Engineer: The target is a DUF1795 domain-containing protein from Pseudomonas: MSYTTQELSLQLPTEEVQDGTINILRFPALGTSLVITRGNLGADETLRSHFEEQLGKLAKQLKEMKTGPINDTRVGPAGDIEAVELRNQFIKGTEQVYQFQLGVKPTEGRIMSLSYVKPQPMGEAEANHWESIKRSLVLNGAG

The starting minibinder is: NKMTMRELKRIIRRAVDDAKRGGEKDPDSIMPLAFVLLFGYLLNIADLFDDIEEAFDQVRALVRRLLAQ

Predicted complex (target, then binder):
């Protein structure tokens, strides 16, 4: 099985690989970060239903979390990549997390979550940066 | 689930170490990153933890311990 990252390509002698990679990118100029996580999407799930279920479970246990609406949207340079997006925040005492979140389906049965995060409220500069990131997104085929 | 929380703690420990090596100017910015990592797991598989608030408390305690070193 061929496995490729940004930095390398290699052959794996097995047919099944579970990629648990997490990407963390920091933007010192804005004081923000981008965290990318990966997961499985069930056969009966859509991007929307997956996020609705997961956020519903979180909201039941985390009263300090405020979640905006889940919106269907399209991303990428041609606007042809289906996605879901939302904004949320978590404030508990001195701990503050503000995030813009995006869910995409890189291939059938997989989900990727992109979380753009700042420890303070986000304004126009952060929103513009996030919009540019979403507009630039390209899915690299099956993988 | 002790196995899943152990993996999350390992990832958080690595992220804190990388931030320190990268010259992070505000260590308090690391706590939000650790919470976003937990959110990322939970957005994909929310039932990984029976008690999500406890998971946040454990992440908070870990980050505070690592920043005190």
């Amino acid at each position: 099985m061929s496995y490729t990252t940004q930095e390398l390509s290699l052959q794996l002698p097995t047919e099944e690989v579970q990629d648990g990679t997490i990407n963390i990118l920091r933007f010192p100029a804005l004081g923000t970060s981008l965290v990318i996580t990966r997961g499985n999407l069930g056969a009966d799930e859509t991007l929307r239903s997956h996020f609705e279920e997961q956020l519903g479970k979180l909201a039941k246990q985390l009263k300090e979390m405020k979640t905006g609406p889940i919106n269907d949207t399209r991303v990428g340079p041609a606007g042809d990549i289906e996605a879901v997006e939302l904004r949320n925040q978590f404030i508990k005492g001195t701990e503050q997390v503000y995030q813009f979140q995006l869910g995409v389906k890189p291939t059938e049965g997989r989900i990727m979550s992109l979380s753009y995060v700042k420890p303070q409220p986000m304004g126009e500069a952060e929103a513009n940066h996030w919009e540019s990131i979403k507009r630039s997104l390209v899915l690299n085929g099956a993988g | 689930n002790k196995m899943t929380m152990r993996e999350l703690k390992r990832i958080i420990r690595r992220a804190v170490d990388d931030a320190k090596r990268g010259g992070e100017k505000d260590p308090d910015s690391i706590m939000p990153l650790a919470f976003v990592l937990l959110f990322g797991y939970l957005l994909n598989i929310a039932d990984l933890f029976d008690d999500i608030e406890e998971a946040f408390d454990q992440v908070r305690a870990l980050v505070r311990r690592l920043l005190a070193q």

All structures and binding effects discussed here are computed predictions, not measurements.

The first mutant carries Ile11→Asn in the binder's helix 1, where isoleucine rests against target Ile22. Does this make the binder less effective?

Analyst: No, it is predicted to be about equally effective. Asparagine still meets target Ile22, which suggests this contact does not require a hydrophobic side chain. Elsewhere, binder Glu53 and Asp57 lose their salt bridges to target Lys92. The starting design remains the running best.

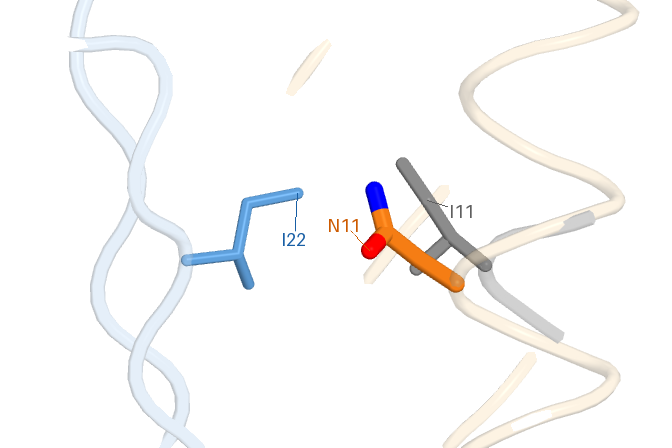
Ile11→Asn beside target Ile22, with the old side chain in gray, the new one in orange and the target in blue. Each close-up shows one of several predicted models, with close polar atoms joined by dashes; the text goes by what most predictions agree on, which may be fewer bonds.

Engineer: Binder Glu53, in helix 3, forms a salt bridge with target Lys92. Is Glu53→Thr favourable or unfavourable for binding?

Analyst: Neither; it looks neutral in the prediction and is not kept. Threonine gives up the charge pair but hydrogen-bonds to the backbone of target Gln61, which may offset the loss.

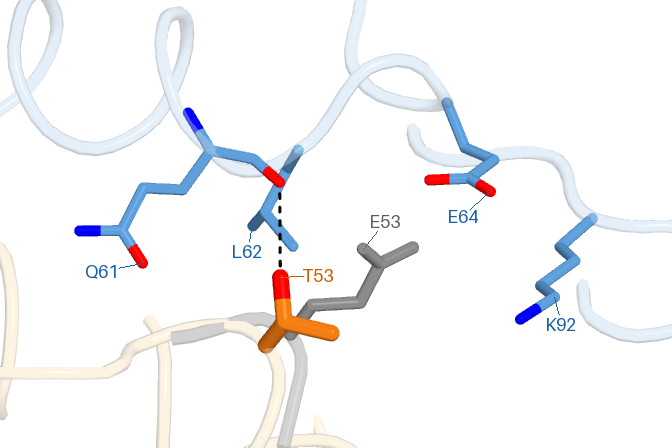
Glu53→Thr with target Gln61, Leu62, Glu64 and Lys92.

Engineer: Binder Arg60, also in helix 3, pairs with target Glu95 and lies against the similarly charged target Lys92. What is the impact of Arg60→Glu on binding strength?

Analyst: Predicted binding strength decreases, so arginine stays. The mutant cannot be placed reliably on the target, leaving its contacts unknown. One possibility is that reversing the charge turns attraction to Glu95 into repulsion.

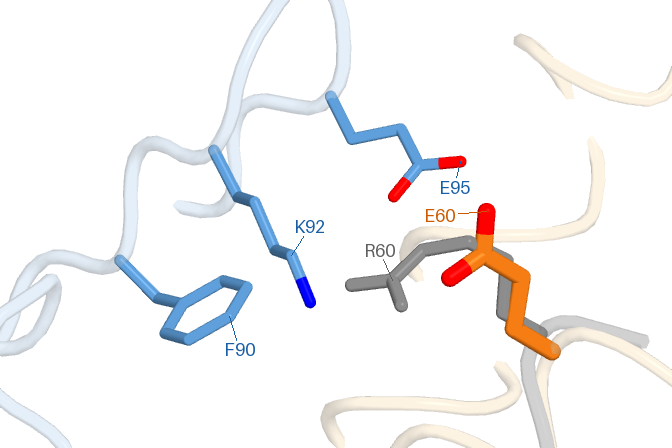
Arg60→Glu with target Phe90, Lys92 and Glu95.

Engineer: In helix 2, binder Phe39 sits against target Leu58, Met65 and Phe90. Does Phe39→Gln weaken the interaction?

Analyst: No, the modelled interaction is essentially unaffected. Glutamine keeps the Leu58 contact and hydrogen-bonds to target Gln99 and Gln101. This site has both hydrophobic and polar walls, so hydrogen bonds may compensate for the lost aromatic packing. The running best keeps phenylalanine.

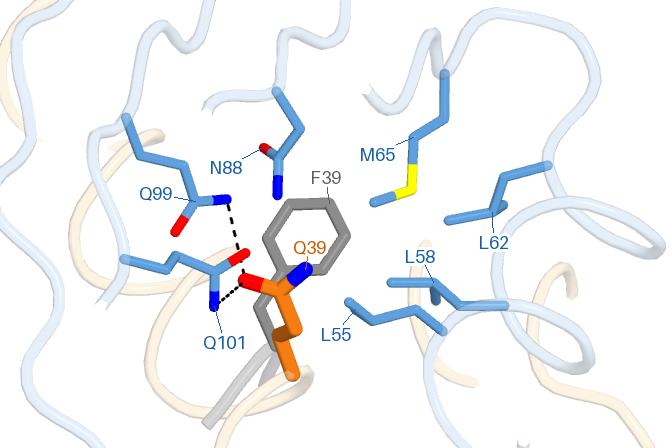
Phe39→Gln among target residues including Leu58, Met65, Gln99 and Gln101.

Engineer: Binder Ala46, in a loop, only grazes target Gln54. Would Ala46→Tyr strengthen the binder's grip?

Analyst: No, binding is expected to stay roughly where it was, and alanine is retained. Tyrosine merely brushes target Glu53, Gln54 and Lys57. That polar helix surface probably offers the ring nowhere to bury itself.

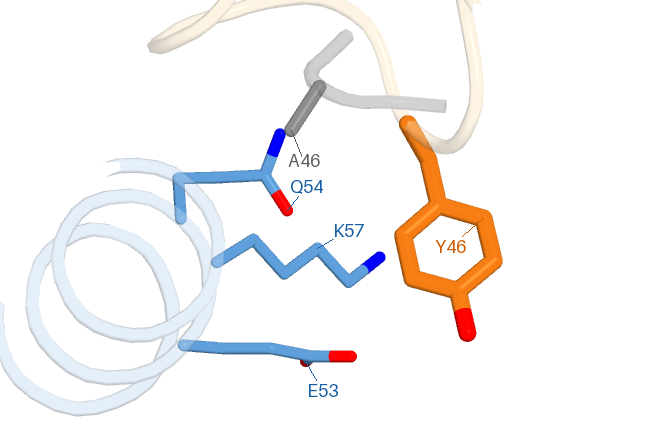
Ala46→Tyr near target Glu53, Gln54 and Lys57, with the old binder overlaid on the new pose.

Engineer: Binder Val36, in helix 2, contacts Val35 and Val117 on the target's strands. Does Val36→Gly render the binder less effective?

Analyst: No, it is predicted to be more effective, and this mutant becomes the running best. Glycine itself makes only faint contact, but binder Pro32 now reaches target Val117 and Lys118, and binder Tyr41 reaches target Thr37. Although glycine usually destabilises a helix, removing the side chain may let this one settle closer to the strands.

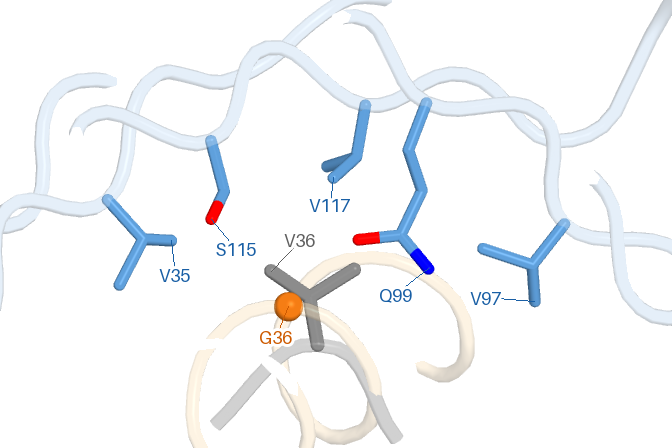
Val36→Gly facing target Val35, Val97, Gln99, Ser115 and Val117.

Engineer: Binder Pro32, in helix 2, now lies against target Val97, Val117, Lys118 and Pro119. Is Pro32→Trp favourable or unfavourable?

Analyst: Unfavourable, by the prediction, so it is dropped. Tryptophan reaches target Ser33 but loses Lys118, and binder Asn44 loses its hydrogen bond to target Ser113. The large ring may shift how the helix sits, with effects several turns away.

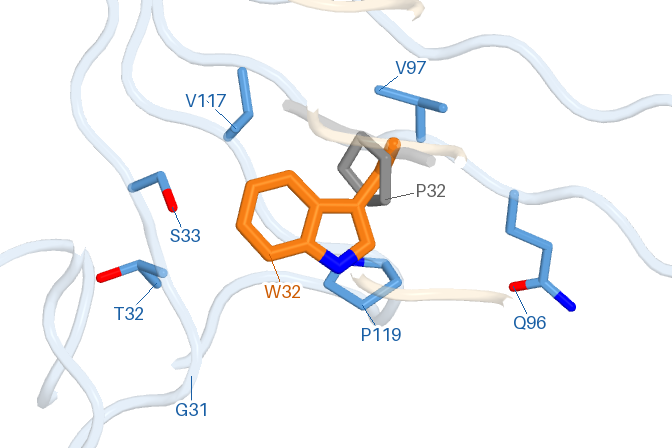
Pro32→Trp with target residues including Ser33, Val97, Val117 and Pro119.

Engineer: Binder Ile45 is a loop residue in marginal contact with target Arg38, Gly39, His50 and Gln54. How does Ile45→Glu affect binding strength?

Analyst: Computed binding strength increases, and Glu45 joins Gly36 in the running best. Glutamate only skims target Gln54 and forms no salt bridge, so its own contacts do not explain the gain. The backbones of binder Gly40 and Ala46 gain hydrogen bonds to target Thr37 and Gln54, respectively, perhaps because the loop adjusts, though some neighbouring contacts are lost.

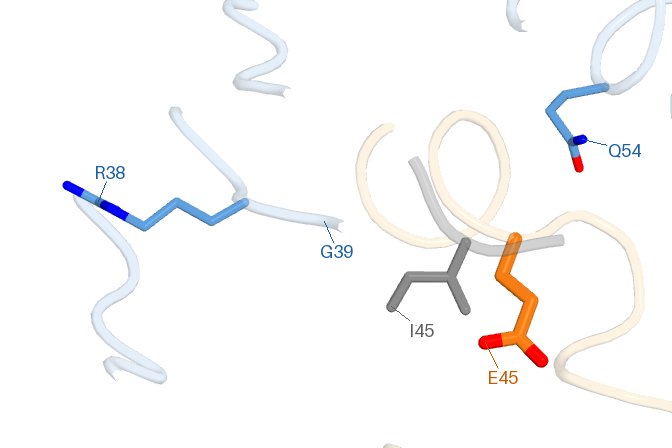
Ile45→Glu near target Arg38, Gly39 and Gln54.

Engineer: Binder Phe35, in helix 2, touches target Phe90, Lys92 and Val97. Does Phe35→Leu weaken the interaction?

Analyst: No, the predicted interaction is about the same. Leucine loses Lys92 but holds Phe90 and Val97, suggesting that this patch can accept a hydrophobic side chain without an aromatic ring. The replacement is not carried forward.

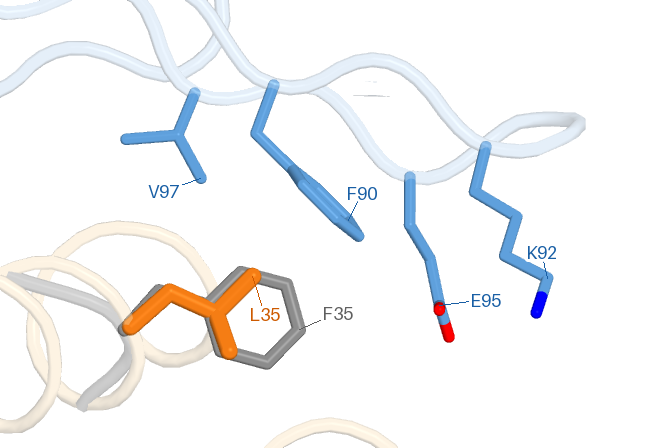
Phe35→Leu with target Phe90, Lys92, Glu95 and Val97.

Engineer: Binder Leu37, in the same helix, rests on target Ile22 and Val35. Would Leu37→His strengthen the grip?

Analyst: No, it weakens the modelled grip, and leucine stays. Histidine touches target Ile22, Ile24 and Val35, so a lack of contact does not seem responsible. More likely, its polar ring gives up water without finding a hydrogen-bond partner among these hydrophobic side chains.

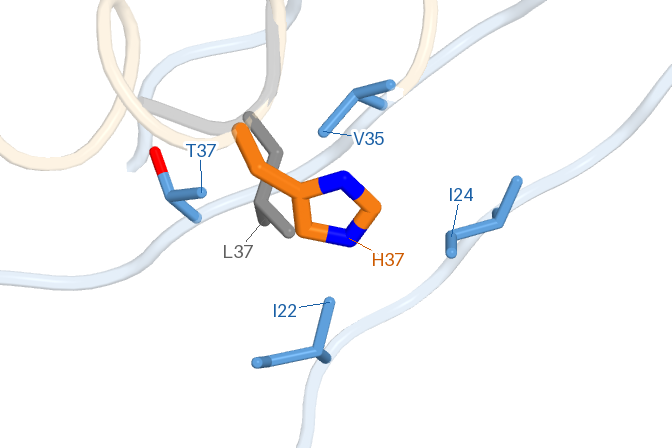
Leu37→His with target Ile22, Ile24, Val35 and Thr37.

Engineer: Back at binder Pro32, the contacts are target Val97, Val117, Lys118 and Pro119. Does Pro32→Val make the binder less effective?

Analyst: No, it is expected to bind more effectively, and Val32 enters the running best. Valine keeps the same partners, while binder Asp28 gains contact with target Pro119 and binder Phe35 with target Glu95. A compact hydrophobic side chain seems to fit where tryptophan's bulk does not. Valine also supplies the backbone NH that proline lacks, which might help the helix.

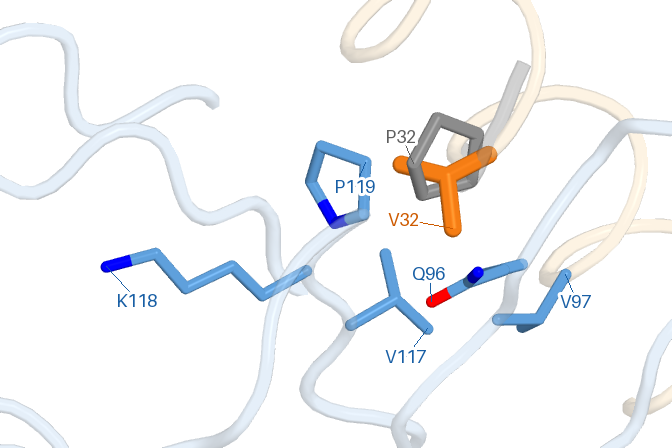
Pro32→Val with target Gln96, Val97, Val117, Lys118 and Pro119.

Engineer: Binder Ser29, in helix 2, scarcely reaches target Gly31 and Pro119. What does Ser29→Arg do to binding strength?

Analyst: Predicted binding strength increases, so Arg29 is carried forward. Arginine lies against Gly31 and Pro119 and hydrogen-bonds to the backbone of target Pro28. Its length probably spans a gap that serine cannot.

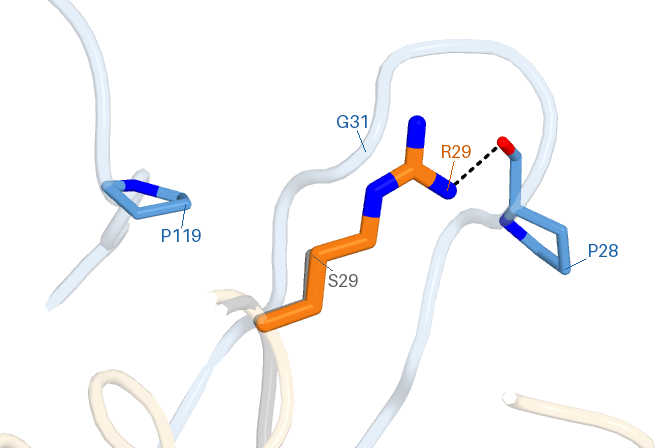
Ser29→Arg with target Pro28, Gly31 and Pro119.

Engineer: In helix 3, binder Ile52 contacts target Leu58, Gln61 and Leu62, and its backbone hydrogen-bonds to Gln61. Does Ile52→His weaken the interaction?

Analyst: No, the computed interaction is essentially unchanged, and isoleucine is retained. Histidine preserves these contacts, including the backbone hydrogen bond. This partly polar site may accommodate it more readily than the patch facing binder position 37 does.

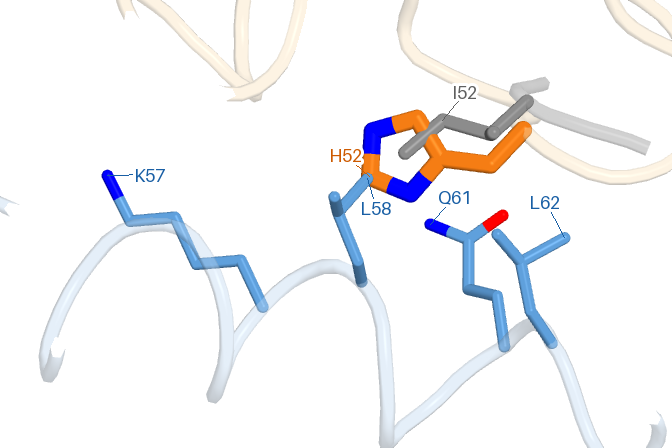
Ile52→His with target Lys57, Leu58, Gln61 and Leu62.

Engineer: Binder Leu43, in helix 2, nestles against target Phe51, Leu55 and Gln101, and its backbone hydrogen-bonds to target His50. Is Leu43→Ile favourable or unfavourable?

Analyst: Neither; it is predicted to be neutral. Isoleucine loses Gln101 but keeps the hydrophobic partners and the His50 bond, which are plausibly what matters here. The running best is unchanged.

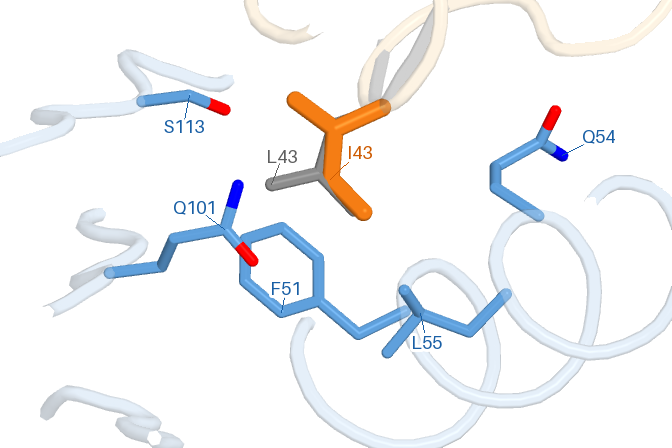
Leu43→Ile with target Phe51, Gln54, Leu55, Gln101 and Ser113.

Engineer: In the running best, binder Leu37 now touches target Ile24 and Val35. Would Leu37→Ile strengthen the grip?

Analyst: Yes, it strengthens predicted binding, and the replacement is kept. Isoleucine covers target Ile22 as well as Ile24 and Val35, and binder Phe39 gains contact with target Leu55. Histidine reaches the same residues yet fares worse, so the benefit probably comes from a different shape combined with hydrophobic character.

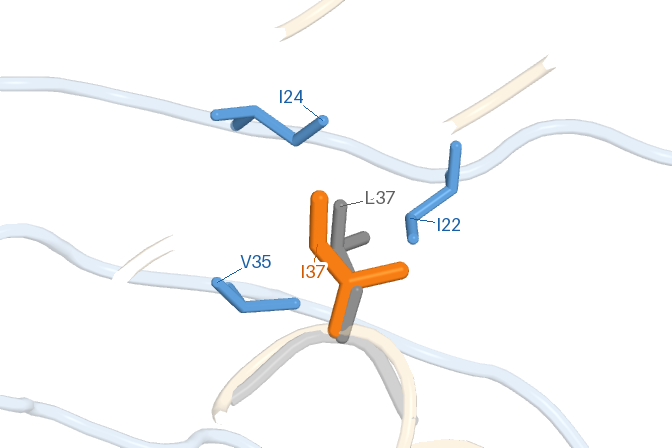
Leu37→Ile with target Ile22, Ile24 and Val35.

Engineer: Binder Tyr41, a turn further along helix 2, leans on target Ile22 and Thr37. Does Tyr41→Ile render the binder less effective?

Analyst: No, it is modelled as about equally effective, and tyrosine stays. Isoleucine keeps only Ile22, suggesting that the ring's contact with Thr37 contributes little.

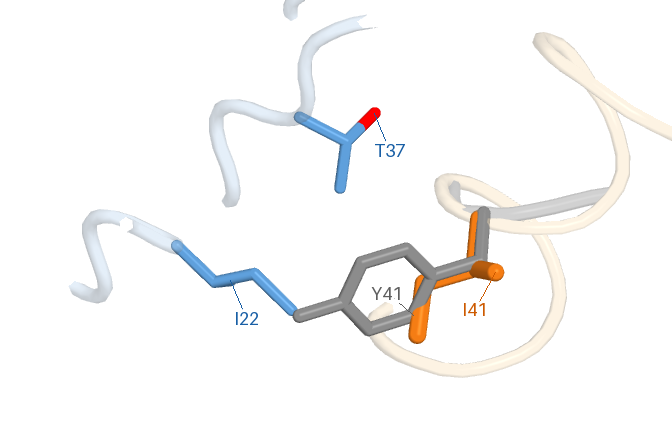
Tyr41→Ile with target Ile22 and Thr37.

Engineer: Binder Phe56, in helix 3, sits against target Leu62, Phe90 and Lys92. Is Phe56→Met favourable or unfavourable?

Analyst: Neither; the prediction looks neutral, so it is not adopted. Methionine meets the same residues, and its flexible hydrophobic chain can apparently stand in for the ring.

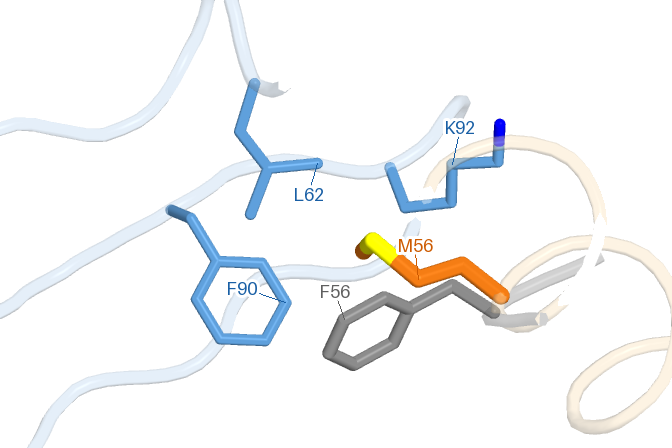
Phe56→Met with target Leu62, Phe90 and Lys92.

Engineer: Which design ranks highest overall?

Analyst: The one combining Ser29→Arg, Pro32→Val, Val36→Gly, Leu37→Ile and Ile45→Glu. It ranks far above the start in the predictions, and its interface is modelled with confidence.

Its sequence is: NKMTMRELKRIIRRAVDDAKRGGEKDPDRIMVLAFGILFGYLLNEADLFDDIEEAFDQVRALVRRLLAQ

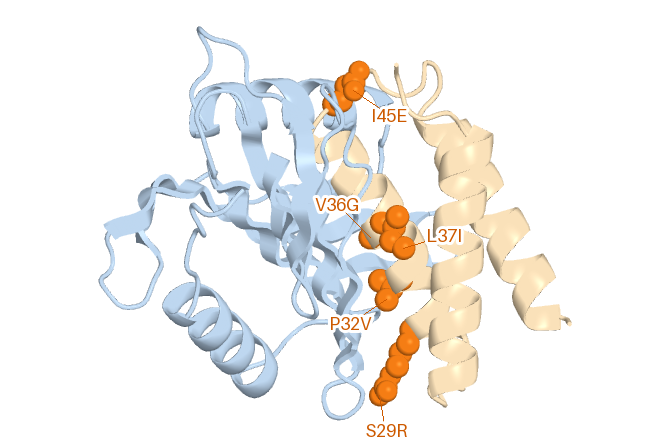
The whole final complex, with the target in pale blue, the binder in pale orange and the side chains that differ from the start as orange spheres.

Engineer: What does this target want from a binder?

Analyst: The predictions favour a closely fitting helix 2 against the target's strands. On the binder, that means a long hydrogen-bond donor such as arginine at 29, compact valine at 32, glycine at 36 and isoleucine at 37. In the following loop, glutamate is preferred to isoleucine at 45, for unclear reasons.

Binder Phe35, Phe39, Leu43, Ile52 and Phe56 cover the hydrophobic surface around target Leu55, Leu58, Leu62 and Phe90. Each tolerates the single replacement tried: hydrophobic at 35, 43 and 56, polar at 39 and 52. Binder Asn44 hydrogen-bonds to target Thr37 and Ser113, while charged residues in helix 3 meet target Lys92 and Glu95.

The predictions argue against a bulky ring at binder position 32, a polar ring at 37 and a reversal of the positive charge at 60.